# Fitting a nanobody to an acyl carrier protein

How does a binder cover an oily patch that has negative charges all around it? This site on the acyl carrier protein of Chengkuizengella sets leucine, isoleucine and phenylalanine among aspartates and glutamates, so a nanobody must bury the former while accommodating the latter. All structures and outcomes here are computed predictions, not measurements.

Target sequence: MEQFQMIVLELLSEEGCGVLPKEEIILSNRFIDLGFDSLKFAEFLIHLENRTGKEIPDEVLNLSLEESVEQFQKIIFSKYKG

Starting nanobody: EVQLVESGGGLVQPGGSLRLSCTTSTSPFKYYALGWYRQAPGKQRELVASISRRGSTNYADSMKGRFTISRDNARNTVFLEMNNLTTEDTAVYYCNADLIVLTDDGRSYWGQGTQVTVSS

A model of the two together, with the target as the first chain:
Amino acid sequence: MEQFQMIVLELLSEEGCGVLPKEEIILSNRFIDLGFDSLKFAEFLIHLENRTGKEIPDEVLNLSLEESVEQFQKIIFSKYKG
Amino acid sequence: EVQLVESGGGLVQPGGSLRLSCTTSTSPFKYYALGWYRQAPGKQRELVASISRRGSTNYADSMKGRFTISRDNARNTVFLEMNNLTTEDTAVYYCNADLIVLTDDGRSYWGQGTQVTVSS
């Protein structure tokens, strides 16, 4: 799980699909604040699936750009701990 | 942006079959709902078939049993198999892709269309 979170932060950052250095990303950041749109978000999900081998829960697809990294992680943790 | 390219249209006799394909080289289809629409001269564009990201299909009533939509995400391709064609199936057929992530940033893309003509 900790390795999964490190991959998530990398992909949300300027090293991946976003615009901020990984070290500046906090849980309350919204996807719009990270420079995301729906195309970048789809790319992020594809890379995350490829890097982790884990299928993304359908509930993630119902997020909005105004929702945060924390909201994304709650969905993921709910499904993985389940 | 997503660019969609249809192929497989053409002239066919009544009772014949065609297979339409639609591909993209610019974005994977995995997170898209896909569809085929058609428009005959002087008519409004109408849904023919759609397929969800997980493969659930929907057909216009007049196409049930004759047409089959399918998708191959590995090849970024959606297909429409059309059987037992009649002159009323003559139209330009359009591929559609709706990006299904994020509720507040909907994206929808259309191909330029491929002509299907059913004539004896």

Residues are numbered sequentially along each chain, not by an antibody scheme. Each round mutates the current lead, the best nanobody so far, and is judged against it.

## Round 1: Tyr31 to Arg

Tyr31, in CDR1, rests on the target's Leu45, Ile46 and Leu61 and hydrogen-bonds to Glu49. Is the variant predicted to gain or lose affinity?

Result: It loses a great deal of predicted affinity, and no reliable pose emerges. Arginine could pair with Glu49, but probably covers the hydrophobic residues poorly.

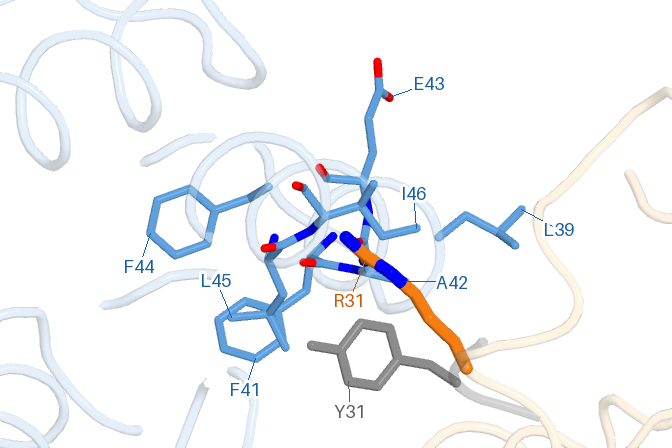
Tyr31 to Arg, laid onto the lead's pose near the target's Leu45 and Ile46, with the old side chain gray, the new one orange and target residues blue. In every panel, a dashed line is a polar contact in that particular model; the discussion ignores those that don't recur across predictions.

## Round 2: Asp104 to Tyr

Asp104, in CDR3, touches the target's Ser64 and Leu65 and hydrogen-bonds to the Leu65 backbone. What does the mutation do to predicted binding?

Result: Predicted binding weakens, and the pose is uncertain. The backbone bond may depend on aspartate's short reach.

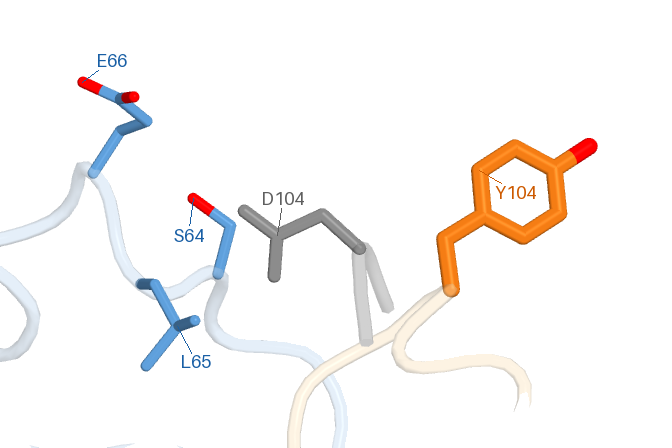
Asp104 to Tyr, laid onto the lead's pose by the target's Ser64, Leu65 and Glu66.

## Round 3: Tyr32 to Val, Asp105 to Glu

Tyr32 grazes the target's Leu39. Asp105, in CDR3, hydrogen-bonds to the target's Ser38 and touches Leu65, but sits near the like-charged Asp37. Is modelled binding preserved, improved or reduced?

Result: Modelled binding is reduced, with no dependable pose. Glutamate's extra length may upset the Ser38 bonds, though Val32 could also be responsible.

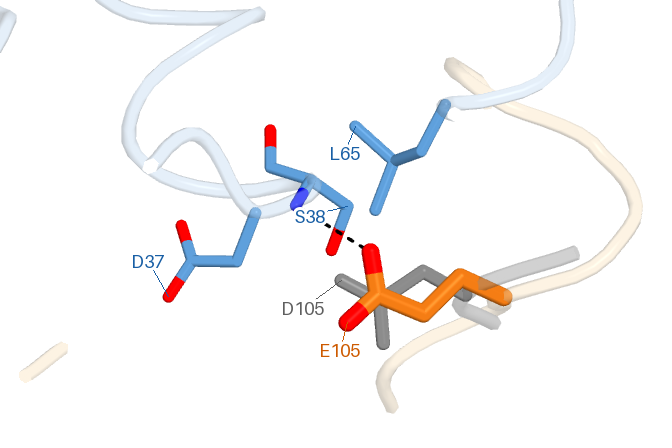
Asp105 to Glu, with the target's Asp37, Ser38 and Leu65.

## Round 4: Arg107 to Pro

Arg107, in CDR3, forms a salt bridge with the target's Asp37 and leans on Leu39. Can the mutation be expected to benefit engagement?

Result: No, it is predicted to be detrimental, and the pose is unresolved. Proline cannot make the salt bridge and may distort the loop.

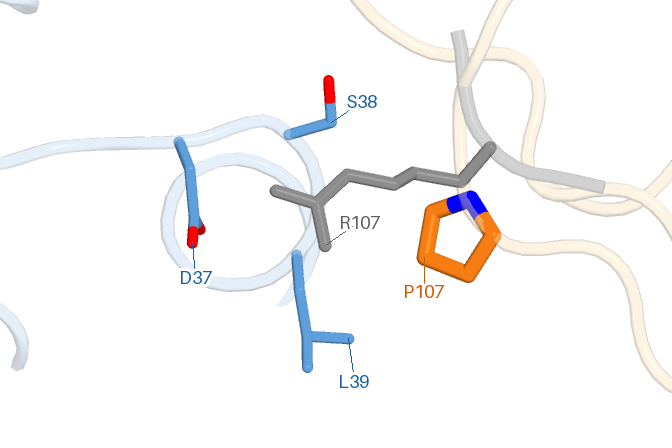
Arg107 to Pro, with the target's Asp37, Ser38 and Leu39.

## Round 5: Pro28 to Glu, Asp104 to Thr

Pro28, in CDR1, lies against the target's Ile46, while Asp104 bonds to the target's Leu65 backbone. Does the pair hurt or help predicted binding?

Result: It hurts predicted binding badly, leaving no trustworthy pose. Adding an acid near an acidic surface and losing Asp104's bond are both plausible causes.

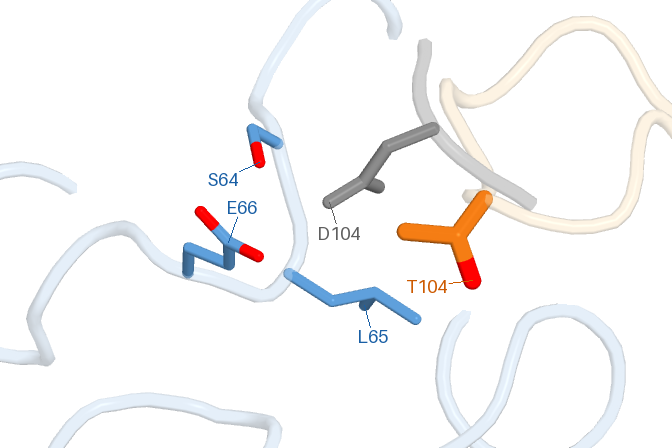
Asp104 to Thr, with the target's Ser64, Leu65 and Glu66.

## Round 6: Asp105 to Ser

Asp105 bonds to the target's Ser38, close to the negative Asp37. Does computed affinity rise or fall?

Result: Computed affinity falls, and the pose is uncertain. Aspartate's hydrogen bonds apparently outweigh any repulsion from Asp37.

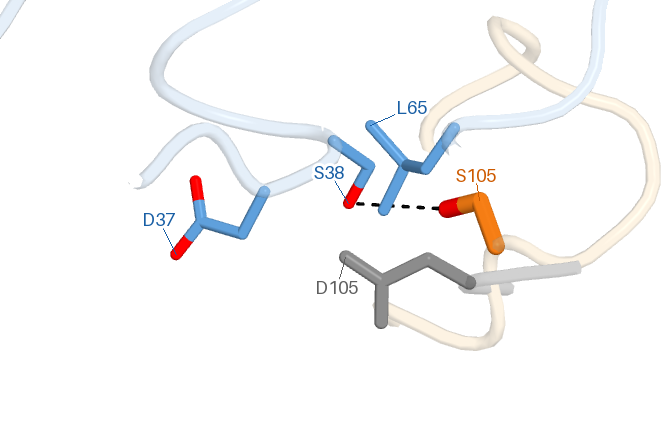
Asp105 to Ser, with the target's Asp37, Ser38 and Leu65.

## Round 7: Tyr31 to Phe, Asp105 to Pro

Tyr31 meets the target's Leu45, Ile46, Leu61 and Glu49. Asp105 holds the target's Ser38 through both side chain and backbone. What is the predicted consequence for binding?

Result: Binding is predicted to weaken, with no clear pose. Phenylalanine lacks the hydroxyl for Glu49, and proline lacks both carboxylate and backbone NH, so either could contribute.

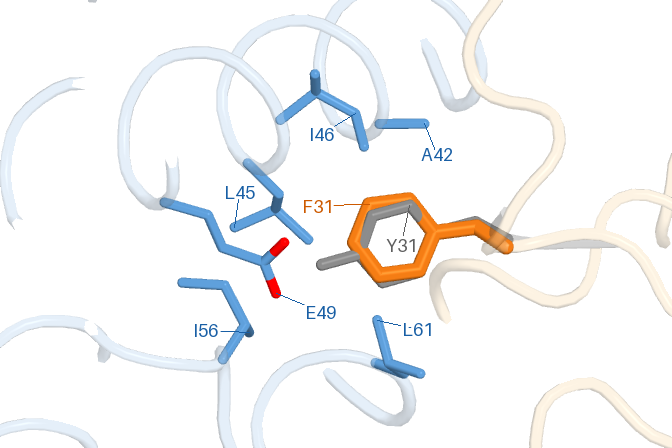
Tyr31 to Phe, with the target's Leu45, Ile46, Glu49 and Leu61.

## Round 8: Asp105 to Tyr

Asp105 sits against the target's Ser38 and Leu65. Is predicted binding preserved, improved or reduced?

Result: Predicted binding is reduced, and no convincing pose appears. Like serine, tyrosine offers a hydroxyl, which seems a poor substitute for the carboxylate.

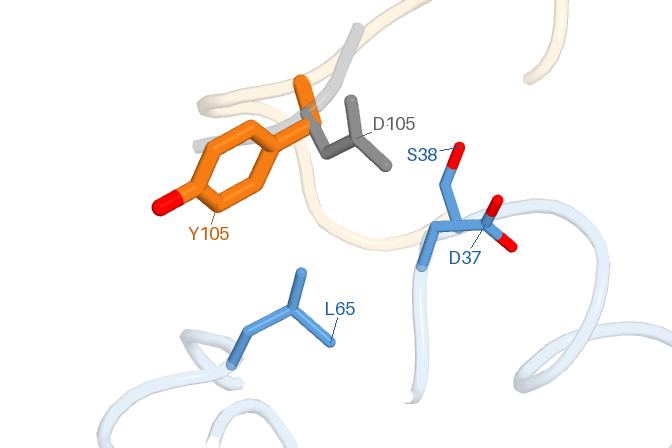
Asp105 to Tyr, with the target's Asp37, Ser38 and Leu65.

## Round 9: Leu99 to Tyr

Leu99, in CDR3, nestles against the target's Ser38 and Leu39. Is the mutation predicted to be beneficial?

Result: No, it is strongly detrimental in the prediction, with no reliable pose. The spot may suit only a compact hydrophobic side chain.

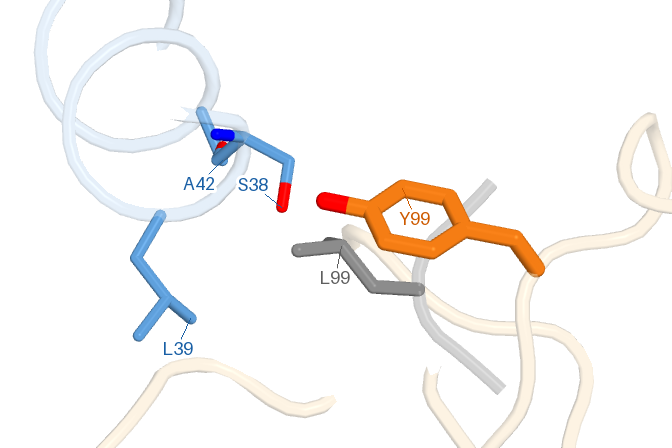
Leu99 to Tyr, laid onto the lead's pose by the target's Ser38, Leu39 and Ala42.

## Round 10: Arg54 to Pro, Asp105 to Ser

Arg54, in CDR2, forms salt bridges with the target's Glu55 and Asp58, and Asp105 bonds to the target's Ser38. Does the pair hurt or help modelled binding?

Result: It hurts modelled binding, and the pose is unresolved. Ser105 is already unfavorable alone, so the cost of removing Arg54 is unclear.

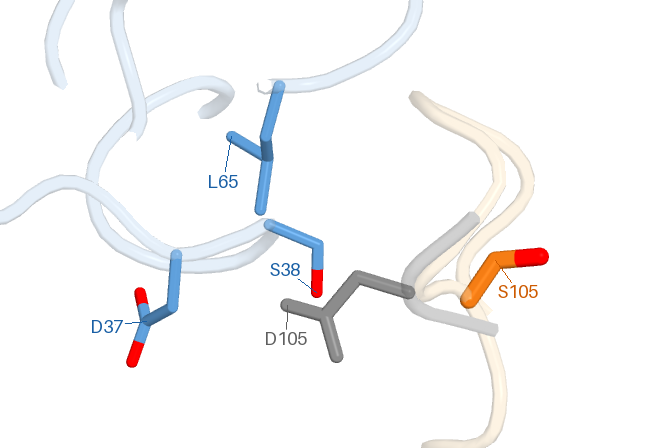
Asp105 to Ser, beside the target's Asp37, Ser38 and Leu65.

## Round 11: Lys30 to Gln, Asp104 to Arg

Lys30, in CDR1, pairs with the target's Glu49, and Asp104 touches the target's Ser64 and Leu65. Is affinity expected to rise or fall?

Result: Expected affinity falls, with no dependable pose. Losing the salt bridge, Asp104's backbone bond or both could explain it.

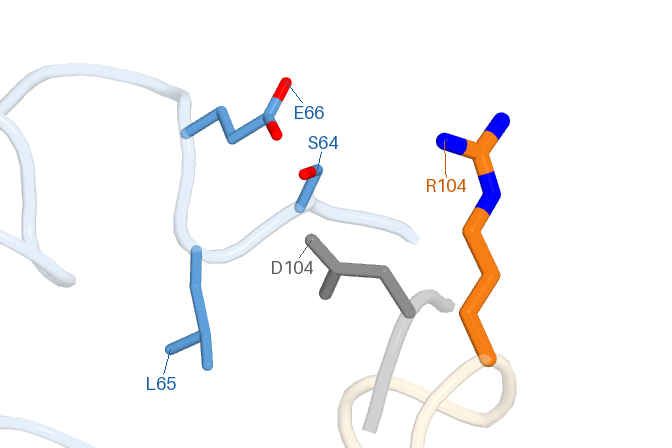
Asp104 to Arg, with the target's Ser64, Leu65 and Glu66.

## Round 12: Tyr109 to Phe

Tyr109, in CDR3, only brushes the target's Leu39. What follows for predicted binding?

Result: Predicted binding strengthens, and this variant becomes the current lead. Phe109 settles onto Leu39, perhaps because a ring without a hydroxyl suits that oily neighbor. Leu99 now reaches the target's Ala42, and Thr103 gains a bond to the target's Leu63 backbone. In exchange, Arg54 releases the target's Glu55, and Leu102 loses its contact with the target's Ser38 and its backbone bond to Leu61.

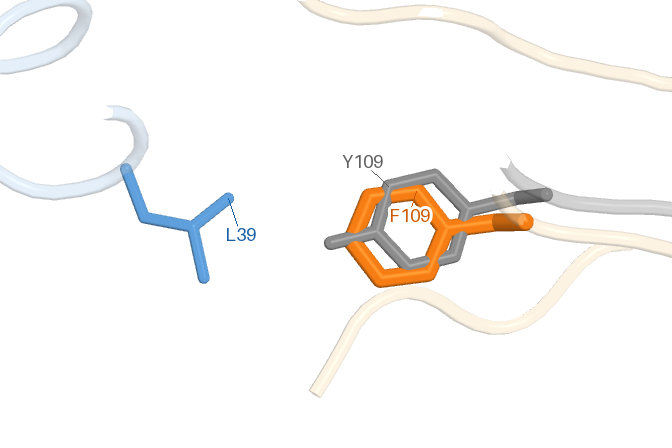
Tyr109 to Phe, with the target's Leu39.

## Round 13: Tyr31 to Asp, Leu99 to Lys

Tyr31 covers the target's Leu45, Ile46 and Leu61 and bonds to Glu49. Leu99 touches the target's Ser38, Leu39 and Ala42. Is computed binding preserved, improved or reduced?

Result: Computed binding is greatly reduced, with no clear pose. Both mutations put charge on hydrophobic contacts, a likely cause, though their shares cannot be separated.

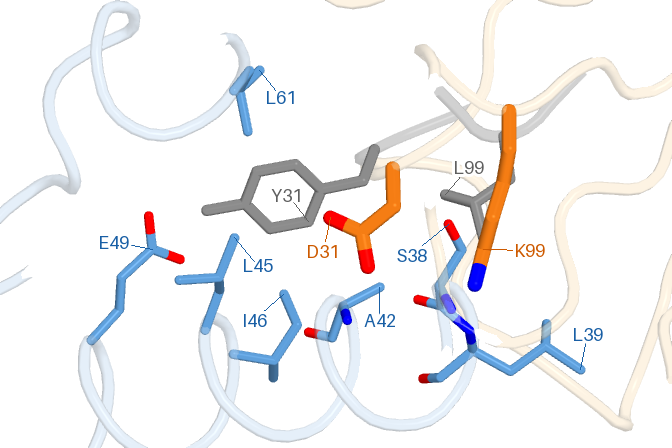
Tyr31 to Asp and Leu99 to Lys, laid onto the lead's pose by the target's Leu39, Ala42, Ile46 and Glu49.

## Round 14: Thr103 to Ile

Thr103, in CDR3, touches the target's Asn62 and bonds to the Leu63 backbone through both its own backbone and its hydroxyl. Is the mutation expected to benefit engagement?

Result: No, it is predicted to be detrimental. Ile103 keeps the backbone pairing but moves from the target's Asn62 to Ser64, to which Asp104 also gains a bond. In this loop, these gains apparently do not repay the lost hydroxyl bond and Asn62 contact.

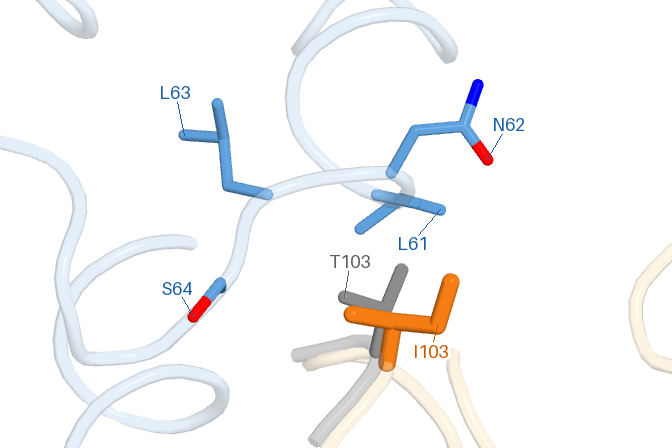
Thr103 to Ile, with the target's Asn62, Leu63 and Ser64.

## Round 15: Leu99 to Tyr

In the Phe109 lead, Leu99 contacts the target's Ala42 as well as Ser38 and Leu39. Does tyrosine hurt or help predicted binding here?

Result: It again hurts predicted binding severely, leaving the pose uncertain. The ring probably still does not fit.

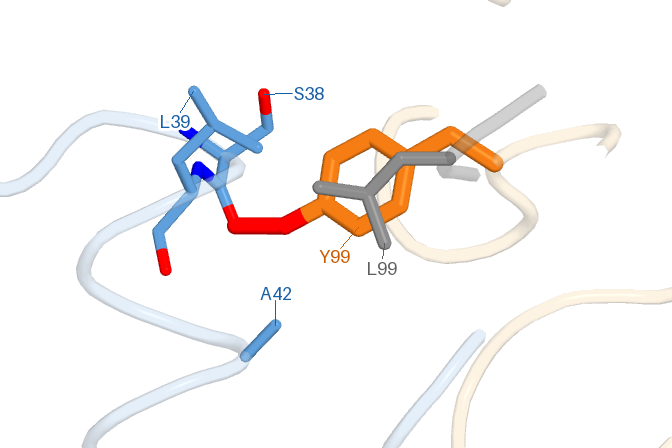
Leu99 to Tyr, with the target's Ser38, Leu39 and Ala42.

## Round 16: Thr103 to Arg, Asp104 to Glu

Thr103 and Asp104 bond to the target's backbone at Leu63 and Leu65, respectively. Does the variant gain or lose modelled affinity?

Result: It loses modelled affinity. Arg103 keeps the backbone pairing, bonds to the target's Asn62 backbone and forms a salt bridge with Glu67. Glu104 bonds to the target's Ser64 instead of Leu65. Leu102 recovers the contacts lost in round 12, while Leu99 leaves the target's Ala42. The missing Leu65 bond may matter, but these mixed changes give no clear explanation.

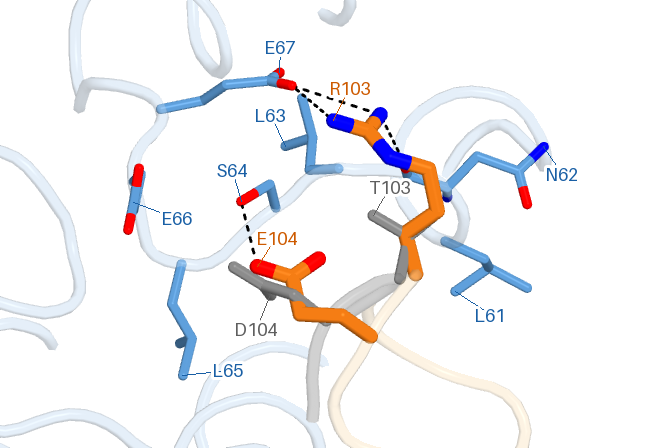
Thr103 to Arg and Asp104 to Glu, with the target's Asn62 through Glu67.

## Round 17: Leu102 to Val, Asp105 to Ile

Leu102, in CDR3, lies among the target's Asp37, Phe41, Leu63, Ser64 and Leu65, and Asp105 bonds to the target's Ser38. How is binding predicted to respond?

Result: Predicted binding becomes much weaker, with no trustworthy pose. Valine may underfill the pocket, and isoleucine's side chain cannot hydrogen-bond, so neither can be singled out.

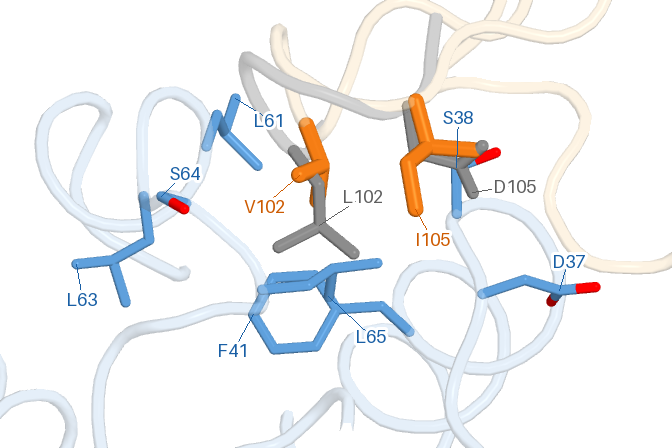
Leu102 to Val and Asp105 to Ile, with the target's Ser38, Phe41, Leu63 and Leu65.

## Round 18: Thr103 to Ile, Gly106 to Pro

Thr103 contacts the target's Asn62 and Leu63, while Gly106, in CDR3, grazes the target's Ser38. Is predicted binding preserved, improved or reduced?

Result: Predicted binding is greatly improved, making this the current lead. Ile103 touches both Asn62 and Ser64 of the target and keeps the Leu63 backbone pairing. The framework's Val2 reaches the target's Leu39, and Arg54 regains the target's Glu55. Pro106 has no lasting target contact, yet it is the only difference from round 14, so it may act by stiffening the loop. It is untested without Ile103.

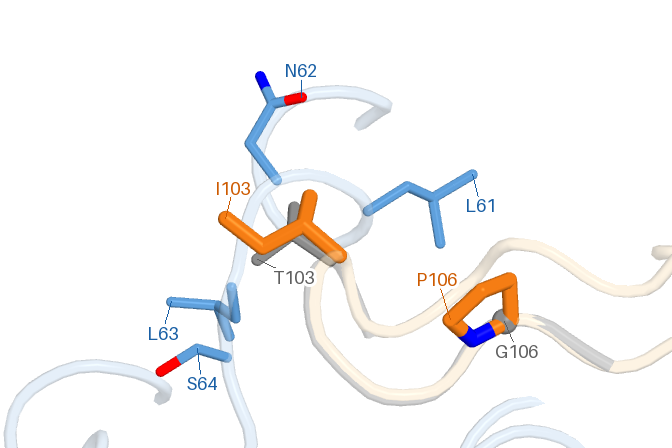
Thr103 to Ile and Gly106 to Pro, with the target's Asn62, Leu63 and Ser64.

## What does this target want from a binder?

The best design carries Thr103 to Ile, Gly106 to Pro and Tyr109 to Phe. It is predicted to bind far better than the start, with moderate confidence in the modelled interface.

Final nanobody: EVQLVESGGGLVQPGGSLRLSCTTSTSPFKYYALGWYRQAPGKQRELVASISRRGSTNYADSMKGRFTISRDNARNTVFLEMNNLTTEDTAVYYCNADLIVLIDDPRSFWGQGTQVTVSS

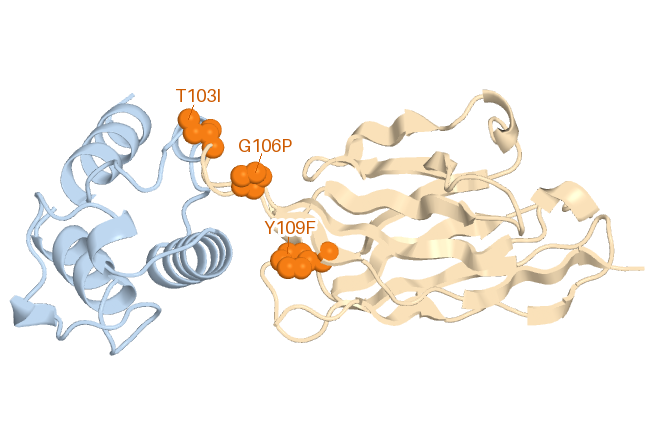
The final complex, with the target pale blue, the nanobody pale orange and side chains that differ from the start as orange spheres.

The predictions favor hydrophobic cover at the center: the nanobody's Tyr31 over the target's Leu45, Ile46 and Leu61, a compact Leu99 by the target's Ala42, and Phe109 on the target's Leu39. The nanobody's Val101 and Leu102 meet the target's Phe41, though neither is tested alone.

At the rim, they favor keeping Asp104 for the target's Leu65 backbone and Asp105 for the target's Ser38. Positive side chains face the acids: the nanobody's Lys30 meets Glu49, Arg53 and Arg54 meet Asp58, and Arg107 meets Asp37. Within CDR3, Ile103 is favored only together with Pro106.

The predictions argue against charge at binder positions 31 and 99, tyrosine at 99, proline at 107, and replacing either Asp104 or Asp105, even with the closely related glutamate, although those glutamates appear only in paired mutations.